# Editing a minibinder against a leucine-rich repeat protein

The target is Leucine-rich repeat and death domain-containing protein 1 from Galloanserae, possibly a single domain of it.

Target sequence: LVCLRELDISHNAVKEMPESIGELEYLVHLIANNNDISQLPKSITSLRNLQHLDLSENRLKSLPAGLHHLHMLKDINFDGNSLSEPLQDLCRGKQLYPILCYLESANERD

Starting binder: MSISISSNEGKITVSIEVGGGKFKMTLVIDPPENQEEVIKIVLKFFEHDEELREKFKKKLKKALKIAKEIEEKQQ

Predicted complex (target, then binder):
């Protein structure tokens, strides 16, 4: 068991988040703003206890569709990335459910 | 200071800075914890810089040992 509750790697030059991040199953807060991350590992959807996810000011071009399965999420921040519209504009509002609904419906159309 | 450790409400906050500010990581740990798995997982952030990885590993191990001692004193 890995009992890490919060991980803050903000304001670095991280280019990739490792797939091993999903092994932090008790993680509640993941703070990774102001880095150079271009995509999220698929394993991020295994963080079933995640409540706060800050990936603002990175280089994300897409979000994993499986994020809509993370039922404990309370706050997300993806502002300041390179996501396609309308997703990037939706993320500026920082309203959790519109973003998750968009990801769910986009996944079903693909 | 390149290592900072504090305790609040039974949780230990560890902040580590390496490379003269090149990389900073802050961890909040809820005891009891599996320190070796935490170390293994977070070291994956350094897979492309072996020198920085070893510096961070040494500091993280020291910080986790100190955090454990603080926890034991508070029992």

Every structure and binding outcome described here is a computational prediction, not a measurement.

## The third strand and its surroundings

Round 1 changes binder Leu27 to Val, and predicted affinity decreases sharply. Leu27, in the binder's third strand, rests against target Leu4, whereas the variant cannot be placed reliably on the target. Valine may be too short to fill this hydrophobic spot.

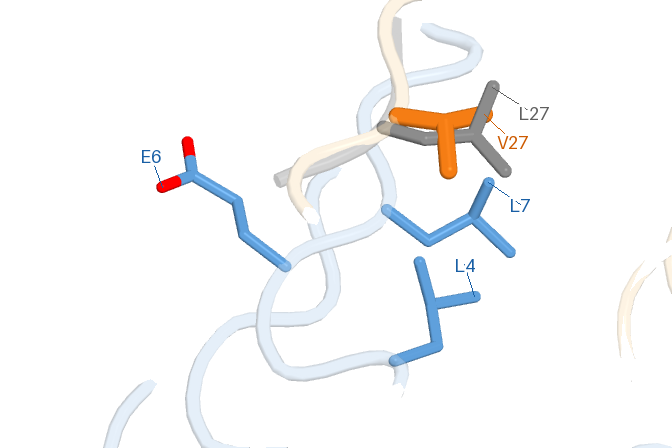
Leu27 to Val near target Leu4, Glu6 and Leu7, with the old side chain gray, the new one orange and target residues blue. These views use one predicted model apiece and draw its polar contacts as dashes; the description keeps to bonds found in a majority of the models.

Round 2 combines Lys24 to Glu, Val28 to Phe and Asp30 to Ala, and ranks far worse. In the parent sequence, Lys24's backbone hydrogen-bonds to target Asn12, Val28 pairs backbones with target Arg5 and Glu6, and Asp30 forms a salt bridge with Arg5. Alanine cannot keep that bridge, but without a trustworthy model of the complex, no single edit can be blamed.

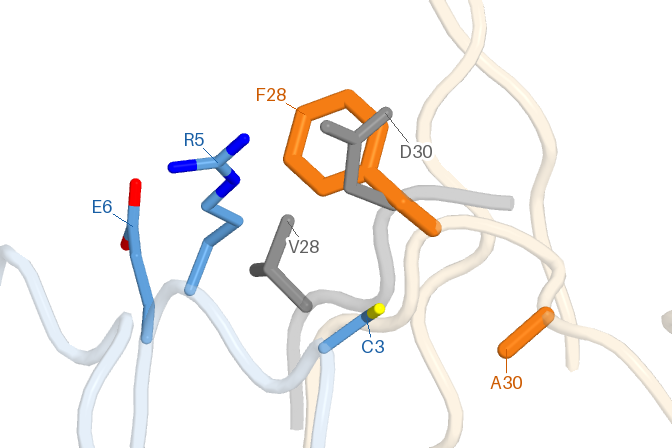
Val28 to Phe and Asp30 to Ala, overlaid on the parent pose near target Cys3, Arg5 and Glu6.

In round 3, His48 to Asn leaves predicted binding about the same. This loop histidine only grazes target Glu16, and asparagine makes no lasting contact, so little seems to be at stake. The parent sequence stays.

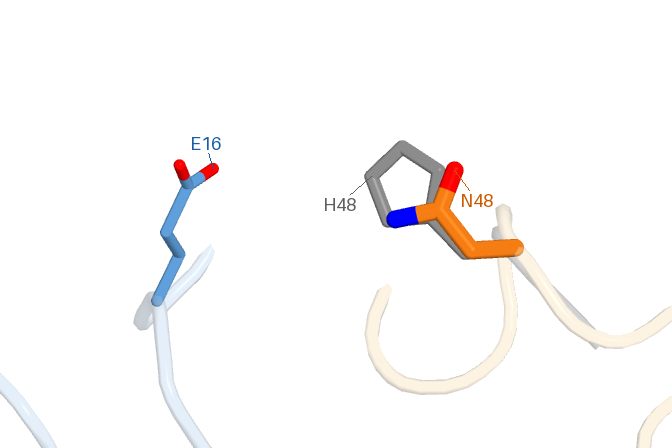
His48 to Asn near target Glu16.

Round 4 brings Met25 to His, Asn34 to Phe and Ile41 to Asn, which are predicted to weaken binding greatly. Met25 lies against target Leu7 and Ile9, Asn34 skims target Leu1, and Ile41, in the first helix, covers target Val2, Ser20, Glu23 and Leu24. No dependable pose emerges, perhaps because two hydrophobic contact residues turn polar.

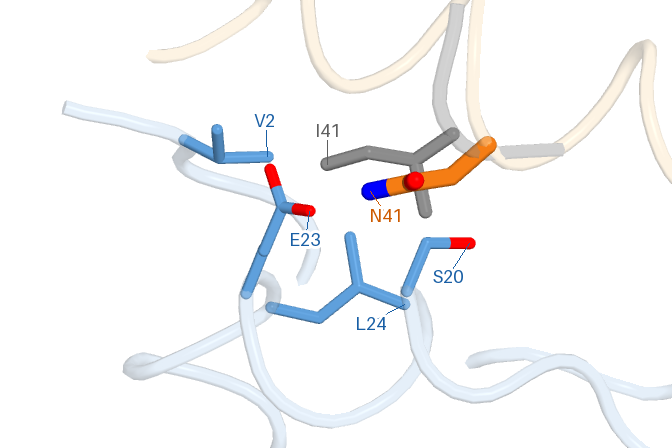
Ile41 to Asn, overlaid on the parent pose near target Val2, Ser20, Glu23 and Leu24.

## The first helix and the strand beside it

With Val38 to Thr in round 5, predicted affinity increases. Valine in this helix position only brushes target Val2, while the similarly sized threonine settles against target Leu4. A subtle repacking may explain the gain, although Ile41's backbone loses a hydrogen bond to target Ser20. This variant becomes the parent sequence.

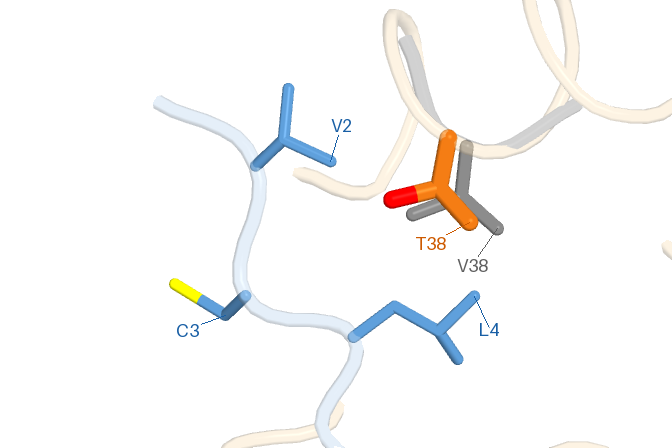
Val38 to Thr near target Val2, Cys3 and Leu4.

Round 6, Leu27 to Lys, gives a much poorer predicted binder. Leucine's contact with target Leu4 gives way to an uncertain placement of the whole binder. Lysine has the length that valine lacks, but its charge probably suits this nonpolar site badly.

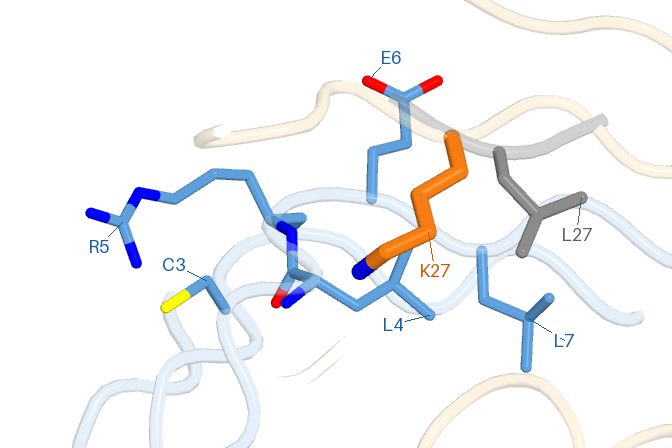
Leu27 to Lys, overlaid on the parent pose near target Leu4 and Leu7.

Val28 to Arg, in round 7, is predicted to diminish binding severely. Valine sits against target Glu6 while its backbone pairs with the target's strand. Arginine might seem a natural partner for glutamate, yet no credible complex forms. Valine's branched shape, which favors strands, may matter more.

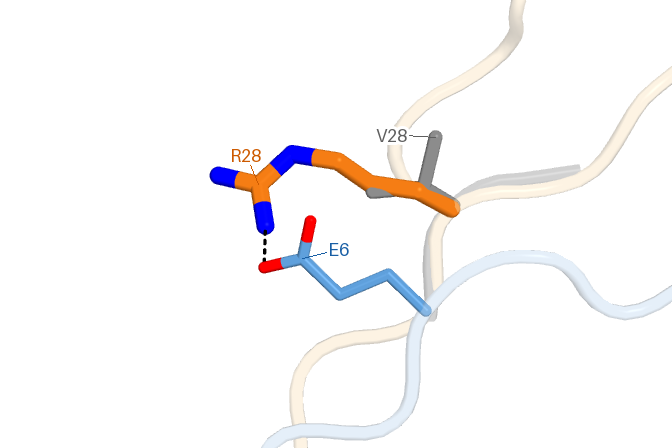
Val28 to Arg near target Glu6.

Round 8 makes Met25 to Ala, Pro31 to Leu and Glu37 to Asp, and ranks much worse. The original residues touch target Leu7 and Ile9, Cys3, and Val2, respectively, and the variant's pose is unresolved. Alanine removes hydrophobic bulk, while aspartate preserves a negative charge that already lies near target Glu23.

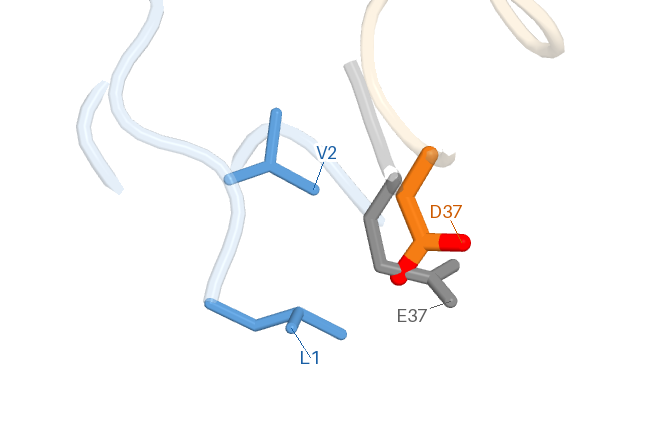
Glu37 to Asp near target Leu1 and Val2.

In round 9, Ile29 to Asp causes a large decrease in predicted affinity. Isoleucine lightly touches target Cys3 and Leu4, and aspartate only Cys3. The binder shifts, with Phe23 moving from target Asn12 and Val14 to Leu7 and Ile9. Ile29 may therefore help hold the strand in position.

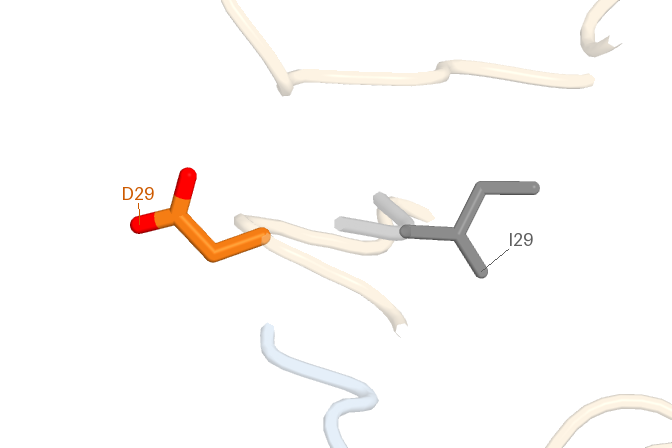
Ile29 to Asp, with the old binder overlaid on the new pose and no target residue close enough to show.

Round 10 tries Val28 to Gly, which is predicted to weaken binding drastically. Glycine could in principle keep the backbone bonds to target Arg5 and Glu6, but the binder finds no convincing position. With both larger and smaller replacements faring badly, valine's strand preference is a plausible common explanation.

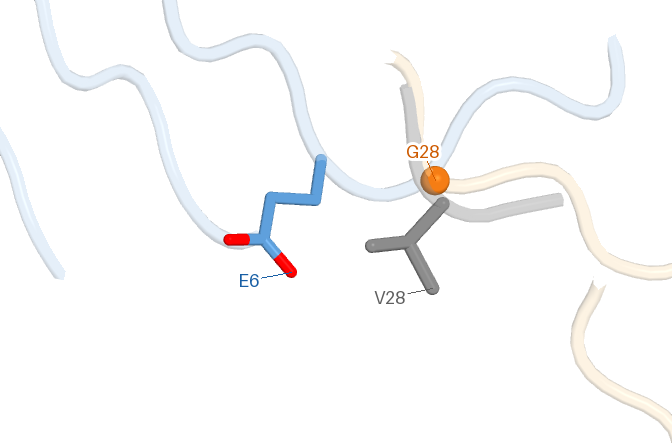
Val28 to Gly near target Glu6.

Round 11 joins Leu27 to Asn, Ile29 to Leu and Lys44 to Ser, producing a far poorer predicted binder. In the parent sequence, Leu27 and, more lightly, Ile29 meet target Leu4, while Lys44 leans on target Pro18. The variant has no reliable pose, consistent with the earlier sensitivity of position 27, though the other edits may contribute.

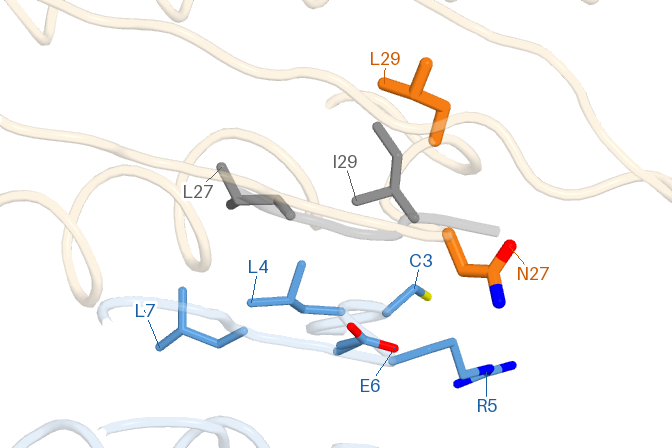
Leu27 to Asn and Ile29 to Leu, overlaid on the parent pose near target Cys3, Leu4 and Leu7.

## Contacts near target Asp8 and Glu23

Round 12 introduces Met25 to Leu, Thr26 to Val and Ala63 to Gly, together predicted to boost binding. Leu25 touches target Leu7 and Ile9 more lightly than methionine does. Val26 keeps threonine's backbone pairing with target Asp8 and also nestles against it, while position 63 makes no lasting target contact.

Elsewhere, Leu27 reaches target Leu7 and Phe46 meets target Asn12 and Val14, although Phe23, Pro31 and Thr38 lose contacts. The strand may be seated better, but the edits cannot be credited separately. All three carry forward.

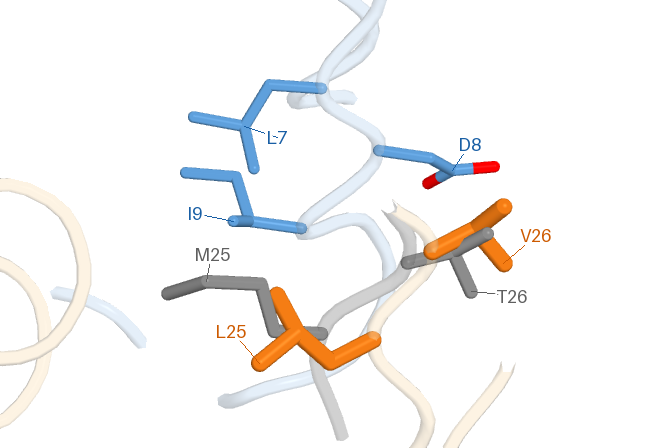
Thr26 to Val and Met25 to Leu near target Leu7, Asp8 and Ile9.

In round 13, Ser2 to Pro, Pro32 to Val and Glu37 to Lys yield a better predicted binder. Neither Pro2 nor Val32 steadily contacts the target. Lys37 still rests on target Val2, but replaces glutamate's like-charge approach to target Glu23 with a salt bridge. That is a plausible source of the gain, though it is not tested alone. Meanwhile, Asp30 trades its salt bridge with target Arg5 for a backbone hydrogen bond. All three edits enter the parent sequence.

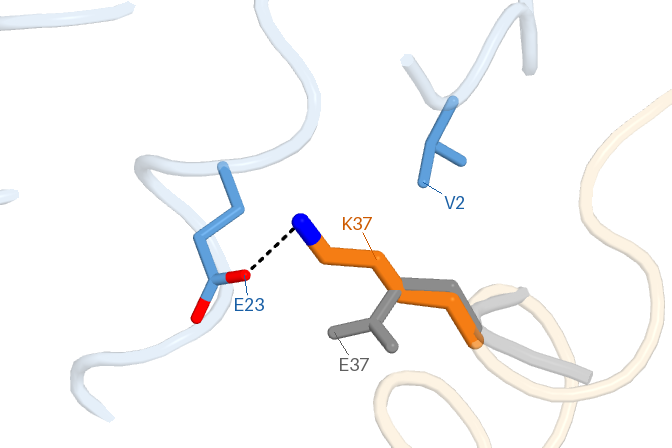
Glu37 to Lys near target Val2 and Glu23.

## The flanking loops and the helix face

Round 14 applies Phe23 to Arg, Ile29 to Asp and His48 to Asp, and predicted affinity decreases steeply. In the parent sequence, Phe23 meets target Asn12 and Ile29 meets target Leu4. His48 now lies along target Ala13, Val14 and Lys15, hydrogen-bonding to the Ala13 backbone. The variant's placement is uncertain, and Asp29, unfavorable alone earlier, could be enough to explain the loss.

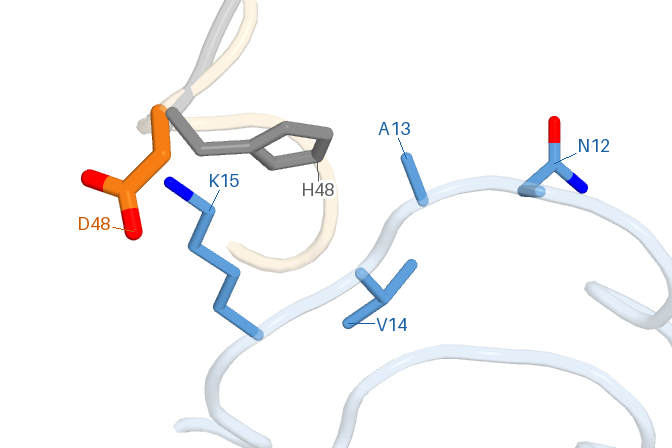
His48 to Asp near target Asn12, Ala13, Val14 and Lys15.

Round 15, with Lys24 to Tyr, Asp30 to Tyr and Glu33 to Ile, ranks about level with the parent sequence. Tyr24 retains the backbone bond to target Asn12. Tyr30 loses backbone pairing with target Cys3 but leans on Arg5, and Ile33 adds a contact with Cys3. Gains and losses may cancel, and the edits are not kept.

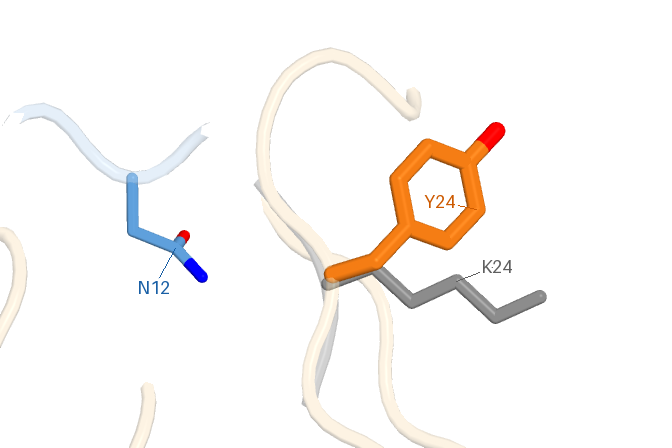
Lys24 to Tyr near target Asn12.

Asn34 to Ser, Ile41 to Thr and Phe45 to Tyr, in round 16, are predicted to diminish binding greatly. Asn34 hydrogen-bonds to the backbone of target Leu1, and Ile41 covers target Ser20, Glu23 and Leu24. Phe45 occupies a hydrophobic patch of target Leu7, Ile9, Val14, Met17, Pro18 and Ile21. Burying new hydroxyl groups could be costly, but no secure pose is available to show it.

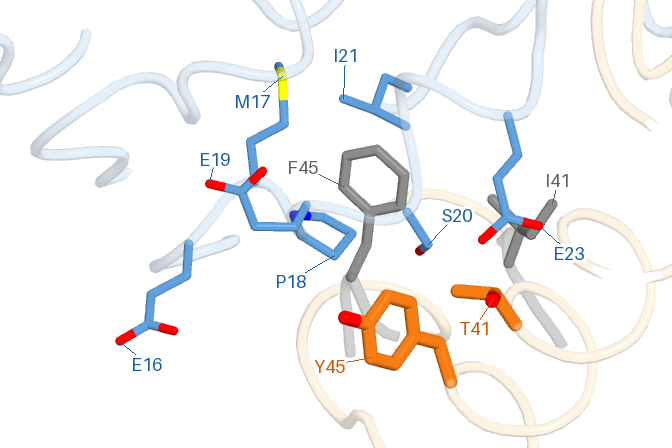
Phe45 to Tyr and Ile41 to Thr, overlaid on the parent pose near target Met17, Pro18, Ser20, Ile21 and Glu23.

Round 17 combines Leu27 to Val, Val28 to Tyr and Lys37 to Arg, and ranks far worse. Arginine could in principle keep the salt bridge to target Glu23. Leu27 on target Leu4 and Leu7, and Val28 on target Glu6, have already proved sensitive, making those edits likelier reasons that no clear complex forms.

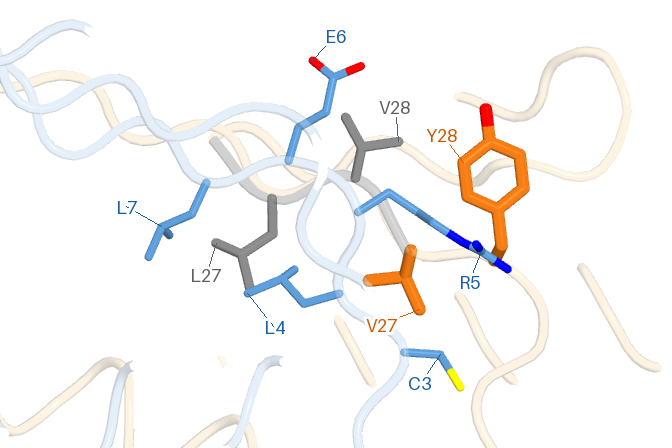
Val28 to Tyr and Leu27 to Val, overlaid on the parent pose near target Leu4, Arg5, Glu6 and Leu7.

Round 18 changes Thr38 to Tyr, which is predicted to weaken binding substantially. Threonine now touches target Val2, and tyrosine reaches both Val2 and Leu4. However, Leu25, Asp30 and Pro31 lose contacts with target Ile9, Arg5 and Cys3, respectively. The bulky ring may push the neighboring strand and loop away.

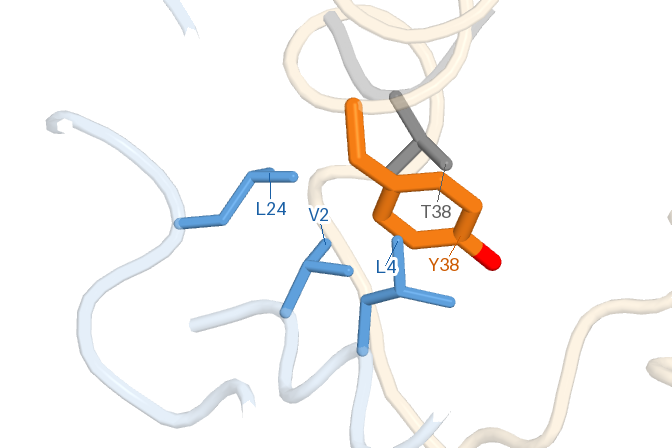
Thr38 to Tyr near target Val2, Leu4 and Leu24.

In round 19, Leu25 to Val, Ile29 to Asp and Phe45 to Leu give a much poorer predicted binder. Position 25 moves from target Ile9 to Leu4, Asp29 loses Leu4, and Leu45 retains only Ile9 and Pro18 of phenylalanine's patch. The binder shifts, as with Asp29 alone, and Val26 loses its pairing with target Asp8.

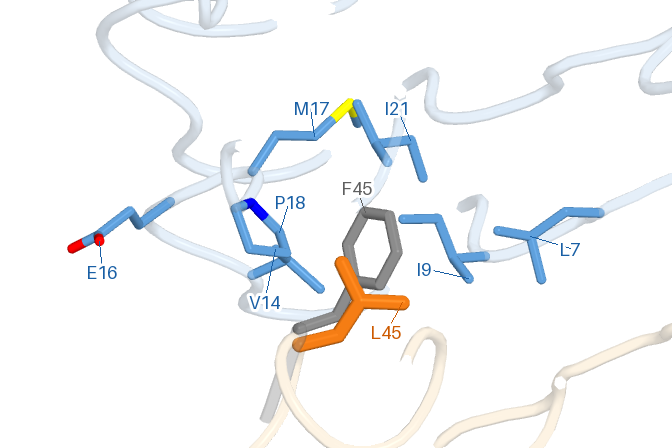
Phe45 to Leu near target Leu7, Ile9, Val14, Met17, Pro18 and Ile21.

## What the predictions favor

The best design comes from round 13. It ranks far better than the start and has a confidently modelled interface. It carries Ser2 to Pro, Met25 to Leu, Thr26 to Val, Pro32 to Val, Glu37 to Lys, Val38 to Thr and Ala63 to Gly.

Final binder: MPISISSNEGKITVSIEVGGGKFKLVLVIDPVENQEKTIKIVLKFFEHDEELREKFKKKLKKGLKIAKEIEEKQQ

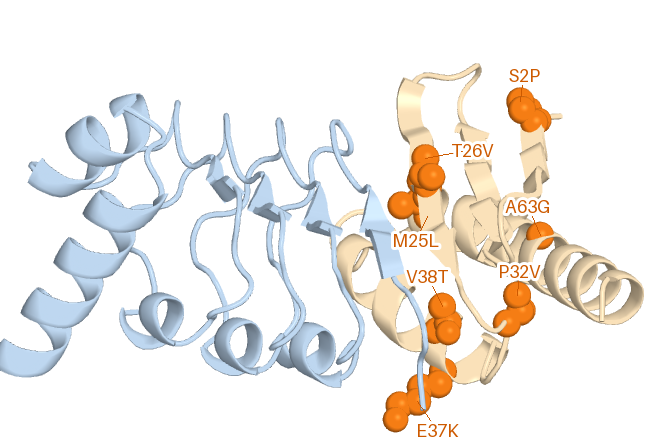
The final complex, with the target pale blue, the binder pale orange and side chains that differ from the start as orange spheres.

The predictions favor a binder strand that pairs with the target backbone from Arg5 to Asp8. Single edits support keeping Leu27 against target Leu4 and Leu7, strand-favoring Val28 beside target Glu6, and hydrophobic Ile29 near Leu4. On the helix, they favor a compact threonine at binder position 38.

Evidence from combined edits also favors Leu25 and Val26 on the strand, Phe45 in the target's hydrophobic patch, Ile41 over target Leu24, and a positive Lys37 facing target Glu23. Binder positions 24, 30 and 33 appear more tolerant.

The changes to avoid, by these predictions, are shortening Leu27, putting charge at binder positions 27 or 29, replacing Val28 with glycine or a large residue, and crowding position 38.